# Fitting a nanobody to the loops and strands of CutA

This site on CutA, a bacterial divalent-cation tolerance protein, asks a binder to handle several chemistries at once. Aromatic rings lie beside charged side chains and exposed backbone, so covering a greasy surface risks stripping water from a polar neighbour. The binder is a nanobody, and each trial makes one or more swaps in the working design, the best so far. All structures and outcomes here are computed predictions, untested by experiment.

Target sequence: MKKNLYQLVLTTCPDSASAERIARALVTDRLAACVNILPIAQSIYVWKGKVESAAEQLLLIKSRTRAFGAIEKRVLGLHPYELPELIAVPITDGLADYLSWLRNPDKTR

Starting nanobody: QVQLVESGGGMVQPGGSLRLSCAASGFTFSKKWMSWVRRAPGKGPEWVSTINRTGEYTSYADSVKGRFTISRDNAKNTLYLQMNSLKPEDTALYYCARILRMRSQVEYLHWGQGTQVTVSS

The predicted pose of the binder on its target:
């Protein structure tokens, strides 16, 4: 089976302040090399048998797959939700130099 | 069984301070969000403050911002509320609660029996 070294982790936040705080913490701690914040998302979800909606911001967190546990811990410590969306999708391919940078963003090649 | 036991209440003059404690057992305290809620005589419950599992996220009702500080010690399974600059309107029975929060939705899963705070001259 093919092993995936990199991942895209998705989480949603209720506002820009929380999204930016989480994104900055992950990059500062070197748990992710880059986080994109998509400022307009609408989430449709079920709560106690009812369909609800919320305006949110989506974070696309690019990291090594091995960092998921540390990312989870950091996100759960900062996130304004107790049960946030926090899921990972494997990055199956990418520009080689970009993926190398994701692995070690402090190193120039 | 989940148990939440509040303590540290008492009588205090306006401007005084109190520190409430809540001893928790019967669940993994370090993984759960906690809140303080108060109930003044003849009134319904009023949310006071919430803290996430690590203490890095806290929030407060406008009526207590700047005067109250929520904190937790996960090694001791204890929740705290430091109350400074107390006012007569802070007189209430104070409860700690285990909560579940998903997006804007909050559910209070368990409550303690409360500790009385009385602020009067």
């Amino acid at each position: 089976m093919k092993k995936n070294l990199y991942q895209l982790v998705l989480t949603t936040c209720p506002d820009s302040a929380s999204a930016e705080r989480i994104a900055r913490a992950l990059v500062t701690d070197r748990l992710a090399a880059c986080v994109n914040i998509l400022p307009i998302a609408q989430s449709i979800y079920v709560w106690k048998g009812k369909v609800e909606s919320a305006a949110e911001q989506l974070l696309l967190i690019k990291s090594r797959t091995r960092a998921f546990g540390a990312i989870e811990k950091r996100v759960l410590g900062l996130h304004p939700y107790e049960l946030p969306e926090l899921i990972a999708v494997p990055i199956t391919d990418g520009l080689a130099d970009y993926l190398s940078w994701l692995r070690n963003p402090d190193k120039t090649r | 069984q989940v148990q939440l036991v509040e303590s540290g209440g008492g009588m205090v003059q306006p401007g005084g301070s109190l520190r409430l404690s809540c001893a928790a057992s019967g669940f993994t305290f370090s993984k759960k969000w906690m809140s303080w809620v108060r109930r003044a005589p003849g009134k319904g419950p009023e949310w006071v403050s919430t803290i996430n599992r690590t203490g890095e996220y806290t929030s407060y009702a406008d009526s207590v911002k700047g005067r109250f500080t929520i904190s937790r010690d996960n090694a001791k399974n204890t929740l705290y509320l430091q109350m400074n600059s107390l006012k007569p309107e802070d007189t209430a029975l104070y409860y700690c609660a285990r909560i579940l929060r998903m997006r804007s939705q909050v559910e209070y899963l368990h409550w303690g029996q409360g500790t009385q705070v009385t602020v009067s001259s």

Numbering runs sequentially along each chain, with no antibody scheme. Initially, the nanobody's CDR1 meets the target's Pro80–Glu82 loop, CDR2 meets the helix end around target Gly77, and CDR3 reaches from that loop to the strand bearing target Tyr45 and Trp47.

## CDR3 and the target's strands

Trial 1 is R103K, at an arginine that lies against target Tyr45 and Tyr81 and forms a salt bridge with target Glu56. The swap is predicted to be neutral and is not kept. Lysine makes the same contacts, so either cation seems to serve.

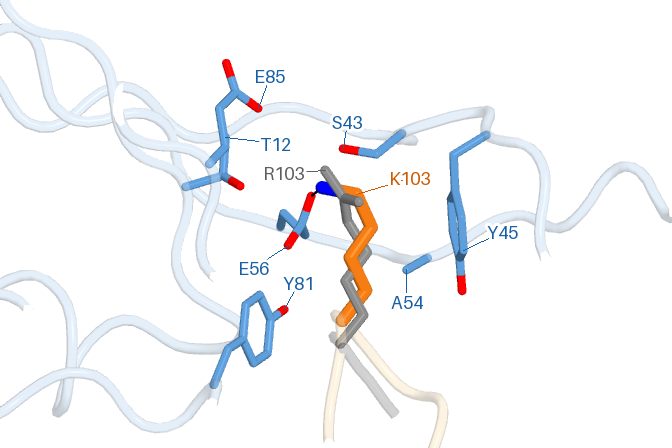
R103K near target Tyr45, Glu56 and Tyr81, with the old side chain gray, the new one orange and target residues blue. In every panel, a dashed line is a polar contact in that particular model; some don't hold up in repeat predictions, and the text doesn't count them.

Trial 2, L100V, shortens a leucine resting on target Trp47. The variant ranks lower. It has no reliably modelled pose, so it is only a guess that valine falls short of the indole ring.

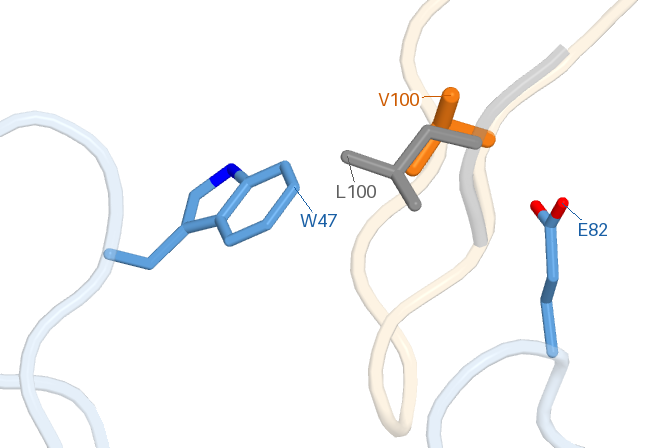
L100V beside target Trp47 and Glu82.

## Around the target's Pro80–Glu82 loop

Trial 3 makes W33F in CDR1, where tryptophan covers target Pro80, Tyr81 and Glu82 and hydrogen-bonds to that glutamate through its backbone. Predicted affinity increases greatly, and this becomes the working design. Phenylalanine preserves those contacts, while binder Asn52 gains a hydrogen bond to the target's His79 backbone and binder Met102 loses contact with target Tyr45. The smaller ring may let neighbouring CDR2 settle better against the loop.

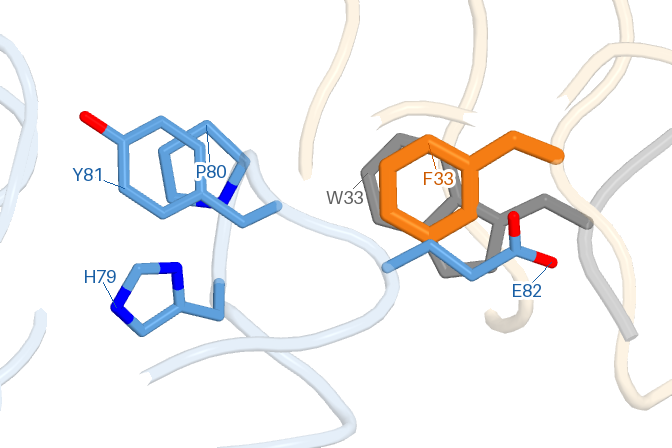
W33F with target His79, Pro80, Tyr81 and Glu82.

Trial 4 is R53W/R101K. Binder Arg53 hydrogen-bonds to the backbone of target Glu82; binder Arg101 does the same at target Pro80 and also pairs main chains with Glu82. The result is a poorer predicted binder. The tryptophan contacts target Leu76 and Glu82 and bonds to the Leu76 backbone, while the lysine keeps only the main-chain pairing. Losing either arginine's hydrogen bond could be responsible.

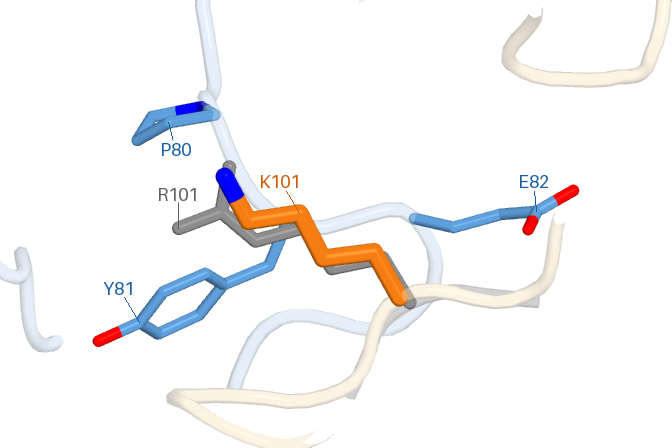
R101K with target Pro80, Tyr81 and Glu82.

In trial 5, I99R replaces a CDR3 isoleucine that only grazes target Glu82. The swap is predicted to be deleterious. Arginine is just as peripheral, but binder Arg101 loses its bond to the target's Pro80 backbone, suggesting an indirect disturbance of CDR3.

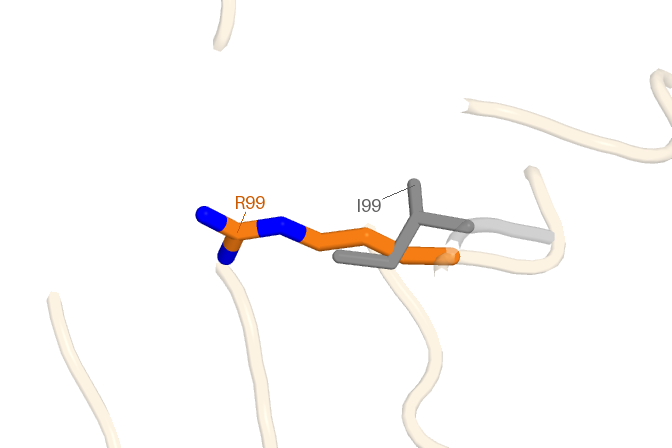
I99R, with no target residue near enough to show.

## CDR2 and the helix end

Trial 6, E56N, changes the binder's own Glu56, which forms a salt bridge with target Arg74 and leans on target Leu78. Predicted affinity decreases. Asparagine still meets Leu78 and bonds to the target's Gly77 backbone, which apparently does not repay the lost charge pair.

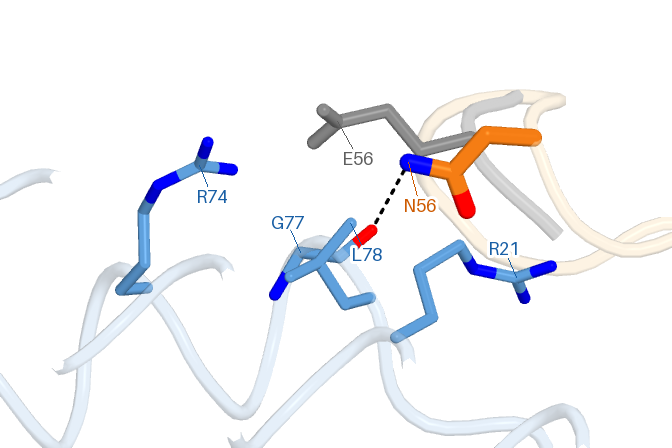
E56N among target Arg21, Arg74, Gly77 and Leu78.

Trial 7 is Y57I, at a tyrosine lying against target Pro80. This design ranks lower. Isoleucine contacts target Arg21 and Leu78 instead, and binder Asn52 loses its bond to target His79. Aromatic faces sit well on proline rings, and a branched aliphatic group is probably a poor substitute.

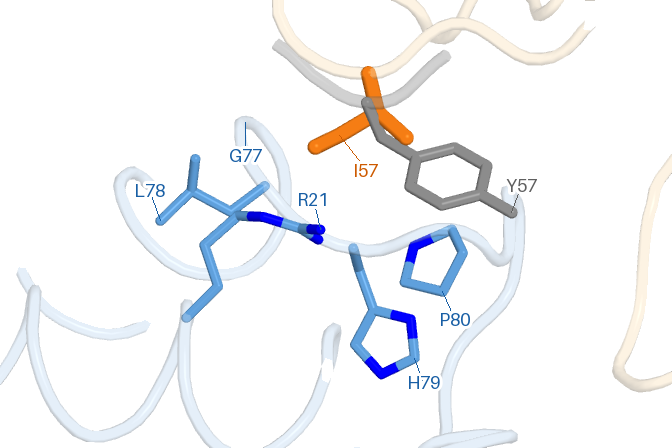
Y57I near target Arg21, Leu78 and Pro80.

Trial 8, Y57F, removes only the hydroxyl from that tyrosine on target Pro80. The ranking is essentially unchanged, and tyrosine stays. Phenylalanine maintains the proline contact, which suggests that the ring is what matters.

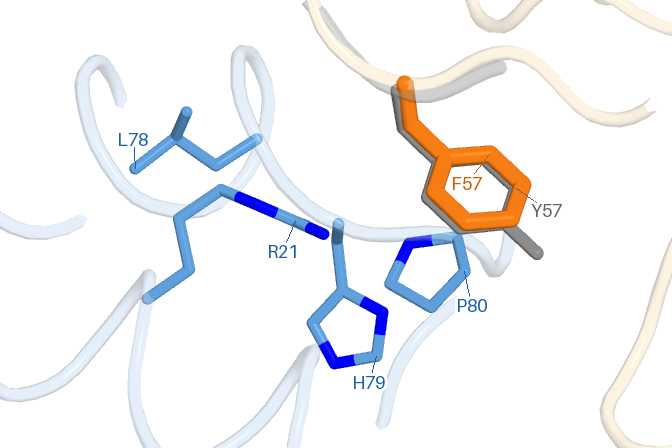
Y57F near target Arg21, Leu78, His79 and Pro80.

Trial 9 makes N52H, where asparagine hydrogen-bonds to the backbone of target Gly77 and His79. Histidine gives a poorer predicted binder. It rests on target Pro80 without those bonds, and binder Tyr57 and Arg101 lose their hold on that proline. The ring likely crowds a space suited to a small amide, although binder Met102 regains target Tyr45.

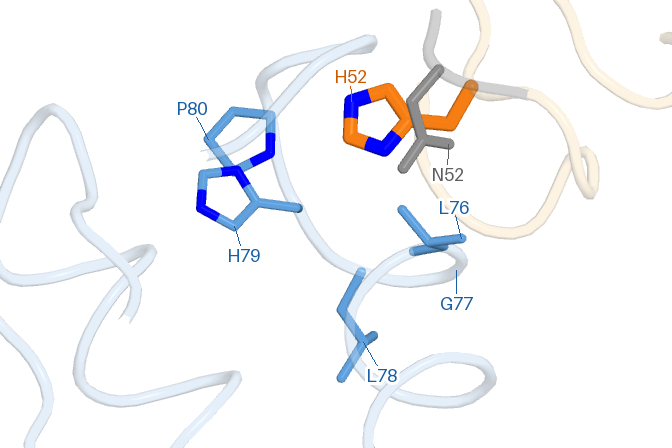
N52H alongside the target segment from Leu76 to Pro80.

## Charge pairs and the aromatic strand

Trial 10, R103M, removes the charge from an arginine that now pairs with target Glu56 and Glu85 while touching target Tyr45 and Tyr81. Predicted affinity holds about level, and arginine is retained. Methionine contacts target Tyr45 and Glu56 with no salt bridge. A long side chain may matter more than charge here, perhaps because ion pairs only just repay their desolvation.

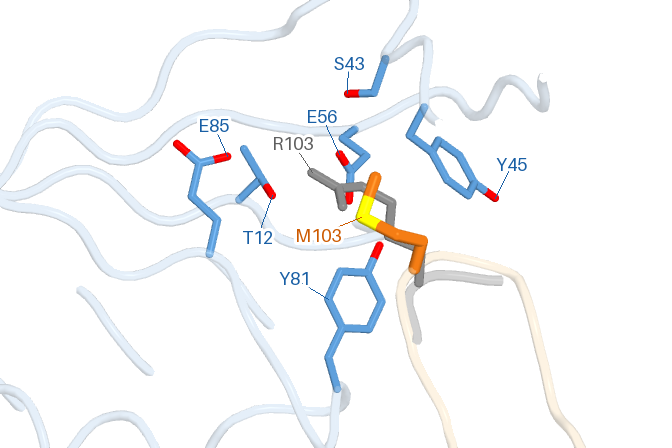
R103M with target Tyr45, Glu56, Tyr81 and Glu85.

Trial 11 combines E56L/R103K, changing the glutamate that meets target Arg74 and Leu78 and the arginine paired with target Glu56 and Glu85. The variant ranks higher, and both swaps enter the working design. Leucine keeps the Leu78 contact without the Arg74 bridge; lysine keeps target Tyr45, Tyr81 and Glu56 but loses Glu85. Since R103K alone is neutral in the starting design, leucine is the likelier contributor, though it is never tried alone. Unlike asparagine, it may offset the lost bridge by offering Leu78 a fully hydrophobic partner.

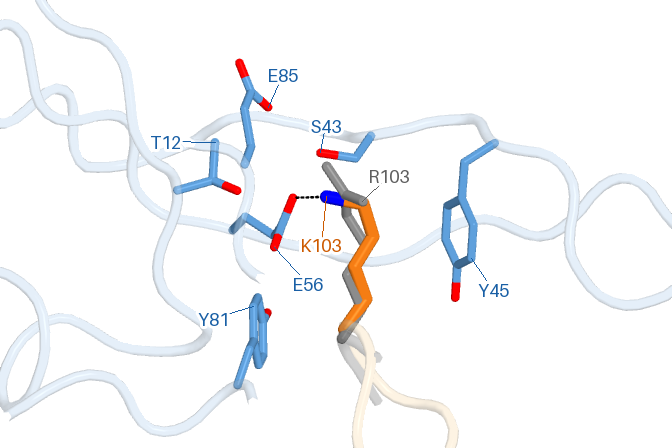
R103K amid target Tyr45, Glu56, Tyr81 and Glu85.

Trial 12, L100F, enlarges the leucine on target Trp47. The swap is predicted to be beneficial and is carried forward. Phenylalanine reaches target Glu82 and Leu83 as well as Trp47. Binder Lys32 gains a salt bridge to Glu82, and binder Lys103 and Glu107 pick up target Ser43 and Lys48, respectively. With valine below leucine and phenylalanine above, this position seems to reward fuller hydrophobic coverage.

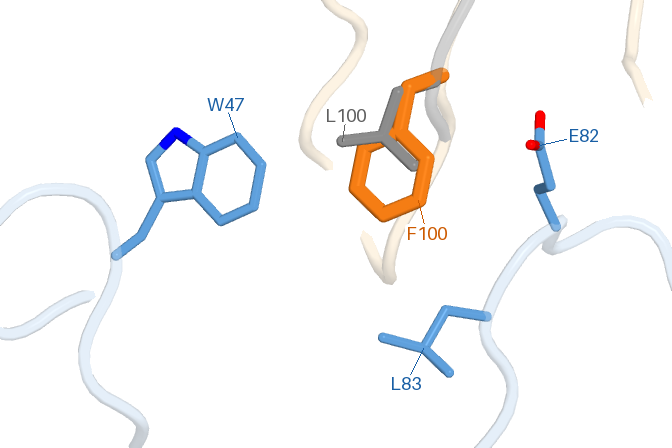
L100F beside target Trp47, Glu82 and Leu83.

## Target Glu82 and the nearby backbone

Trial 13 is K31D/I99V, at CDR1 and CDR3 residues that merely brush target Glu82. The pair ranks about the same and is set aside. Both new residues remain marginal. Among several shifts, binder Arg98 replaces Lys32 as the salt-bridge partner of Glu82, so gains and losses may cancel.

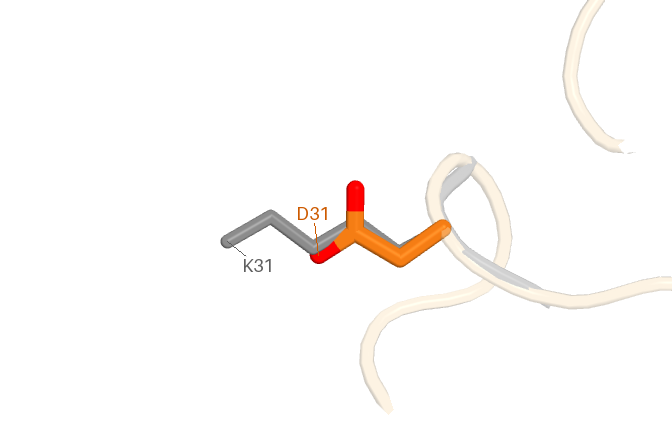
K31D, with no target residue within drawing distance.

Trial 14 makes R53Y in CDR2, where arginine lies along target Leu76 and bonds to the target's Glu82 backbone. Predicted affinity decreases. Tyrosine retains the Leu76 contact but not the hydrogen bond, and binder Lys32 loses its salt bridge. Arginine's long reach and donor tip seem hard to replace with a ring, consistent with trial 4.

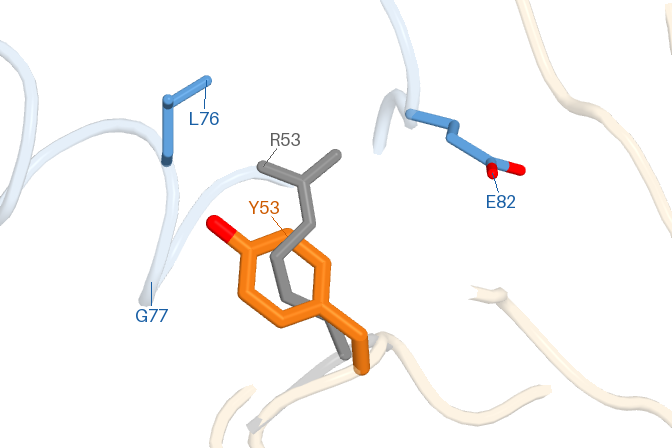
R53Y with target Leu76, Gly77 and Glu82.

Trial 15 takes I99V alone, trimming the isoleucine at the fringe of target Glu82. It is predicted to be neutral and is not adopted. Valine scarcely reaches the target, and binder Arg98 again takes over from Lys32, so that exchange does not require K31D.

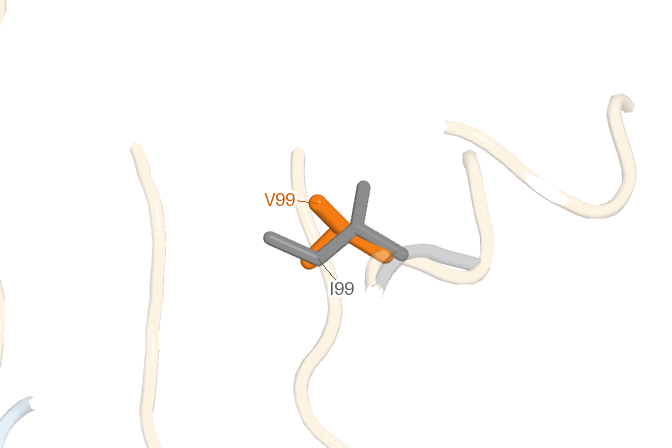
I99V, with no target residue close enough to appear.

Trial 16 is R101L. This CDR3 arginine contacts target Pro80 and Tyr81, bonds to the Pro80 backbone, and pairs main chains with target Glu82 and Leu83. Leucine ranks lower. The main-chain pairing and Tyr81 contact survive, but the Pro80 interactions vanish, probably the cost of a shorter side chain with no hydrogen-bond donor.

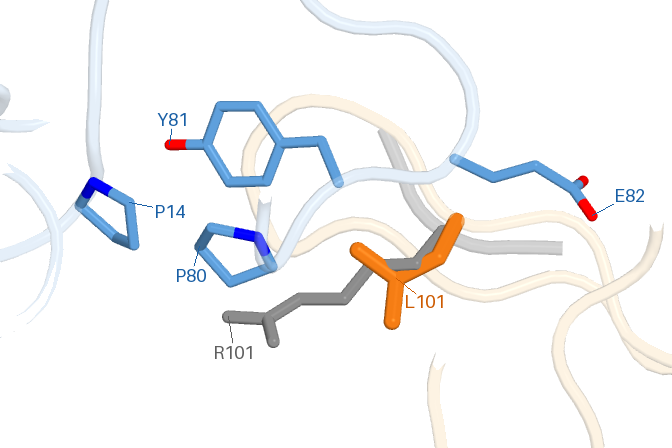
R101L near target Pro14, Pro80, Tyr81 and Glu82.

Trial 17, N52M, replaces the asparagine bonded to the backbone of target Gly77 and His79. It yields a far poorer predicted binder. Methionine presses against target His79 and Pro80, and contacts shift around it: binder Leu56 loses target Arg21 and Leu78, and binder Arg101 no longer lies against Pro80. As with histidine, extra bulk probably covers backbone groups without satisfying them.

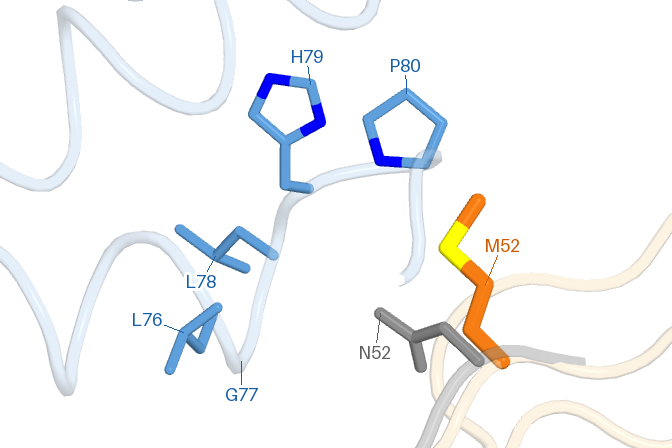
N52M beside target Gly77, His79 and Pro80.

## The whole interface

The best design is the one from trial 12, carrying W33F/E56L/L100F/R103K. It ranks far higher than the start, and its interface is predicted with confidence.

Final nanobody: QVQLVESGGGMVQPGGSLRLSCAASGFTFSKKFMSWVRRAPGKGPEWVSTINRTGLYTSYADSVKGRFTISRDNAKNTLYLQMNSLKPEDTALYYCARIFRMKSQVEYLHWGQGTQVTVSS

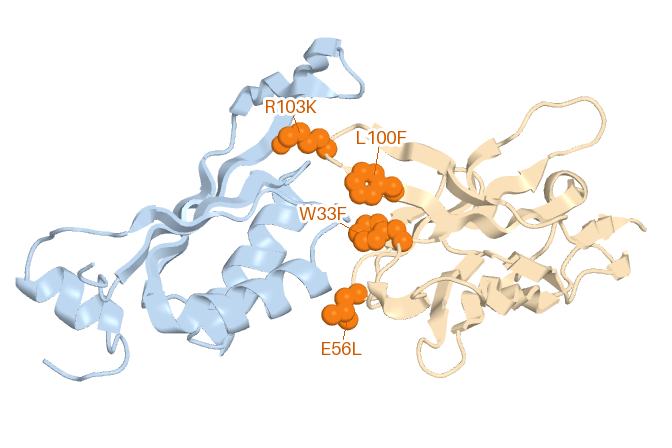
The final complex, with the target pale blue, the binder pale orange and side chains that differ from the start as orange spheres.

The predictions favor a binder that satisfies the target's exposed backbone from Gly77 to Leu83. That means a small amide at binder position 52 and arginines at 53 and 101, accompanied by a hydrogen bond from binder Thr54.

Around those bonds, they favor well-sized hydrophobic groups on the binder: phenylalanine rather than tryptophan at 33, an aromatic ring at 57 for target Pro80, phenylalanine at 100 for target Trp47, and probably leucine at 56 for target Leu78. Binder position 103 accepts a long side chain, cationic or neutral. Binder Met102, Ser104, Gln105 and Glu107 complete the modelled interface along target Tyr45 to Lys48, though no trial varies them.

The changes to avoid in the binder are bulk at 52, an aromatic ring at 53, loss of the ring at 57, asparagine at 56, arginine at 99, a smaller residue at 100 and a plain hydrocarbon side chain at 101.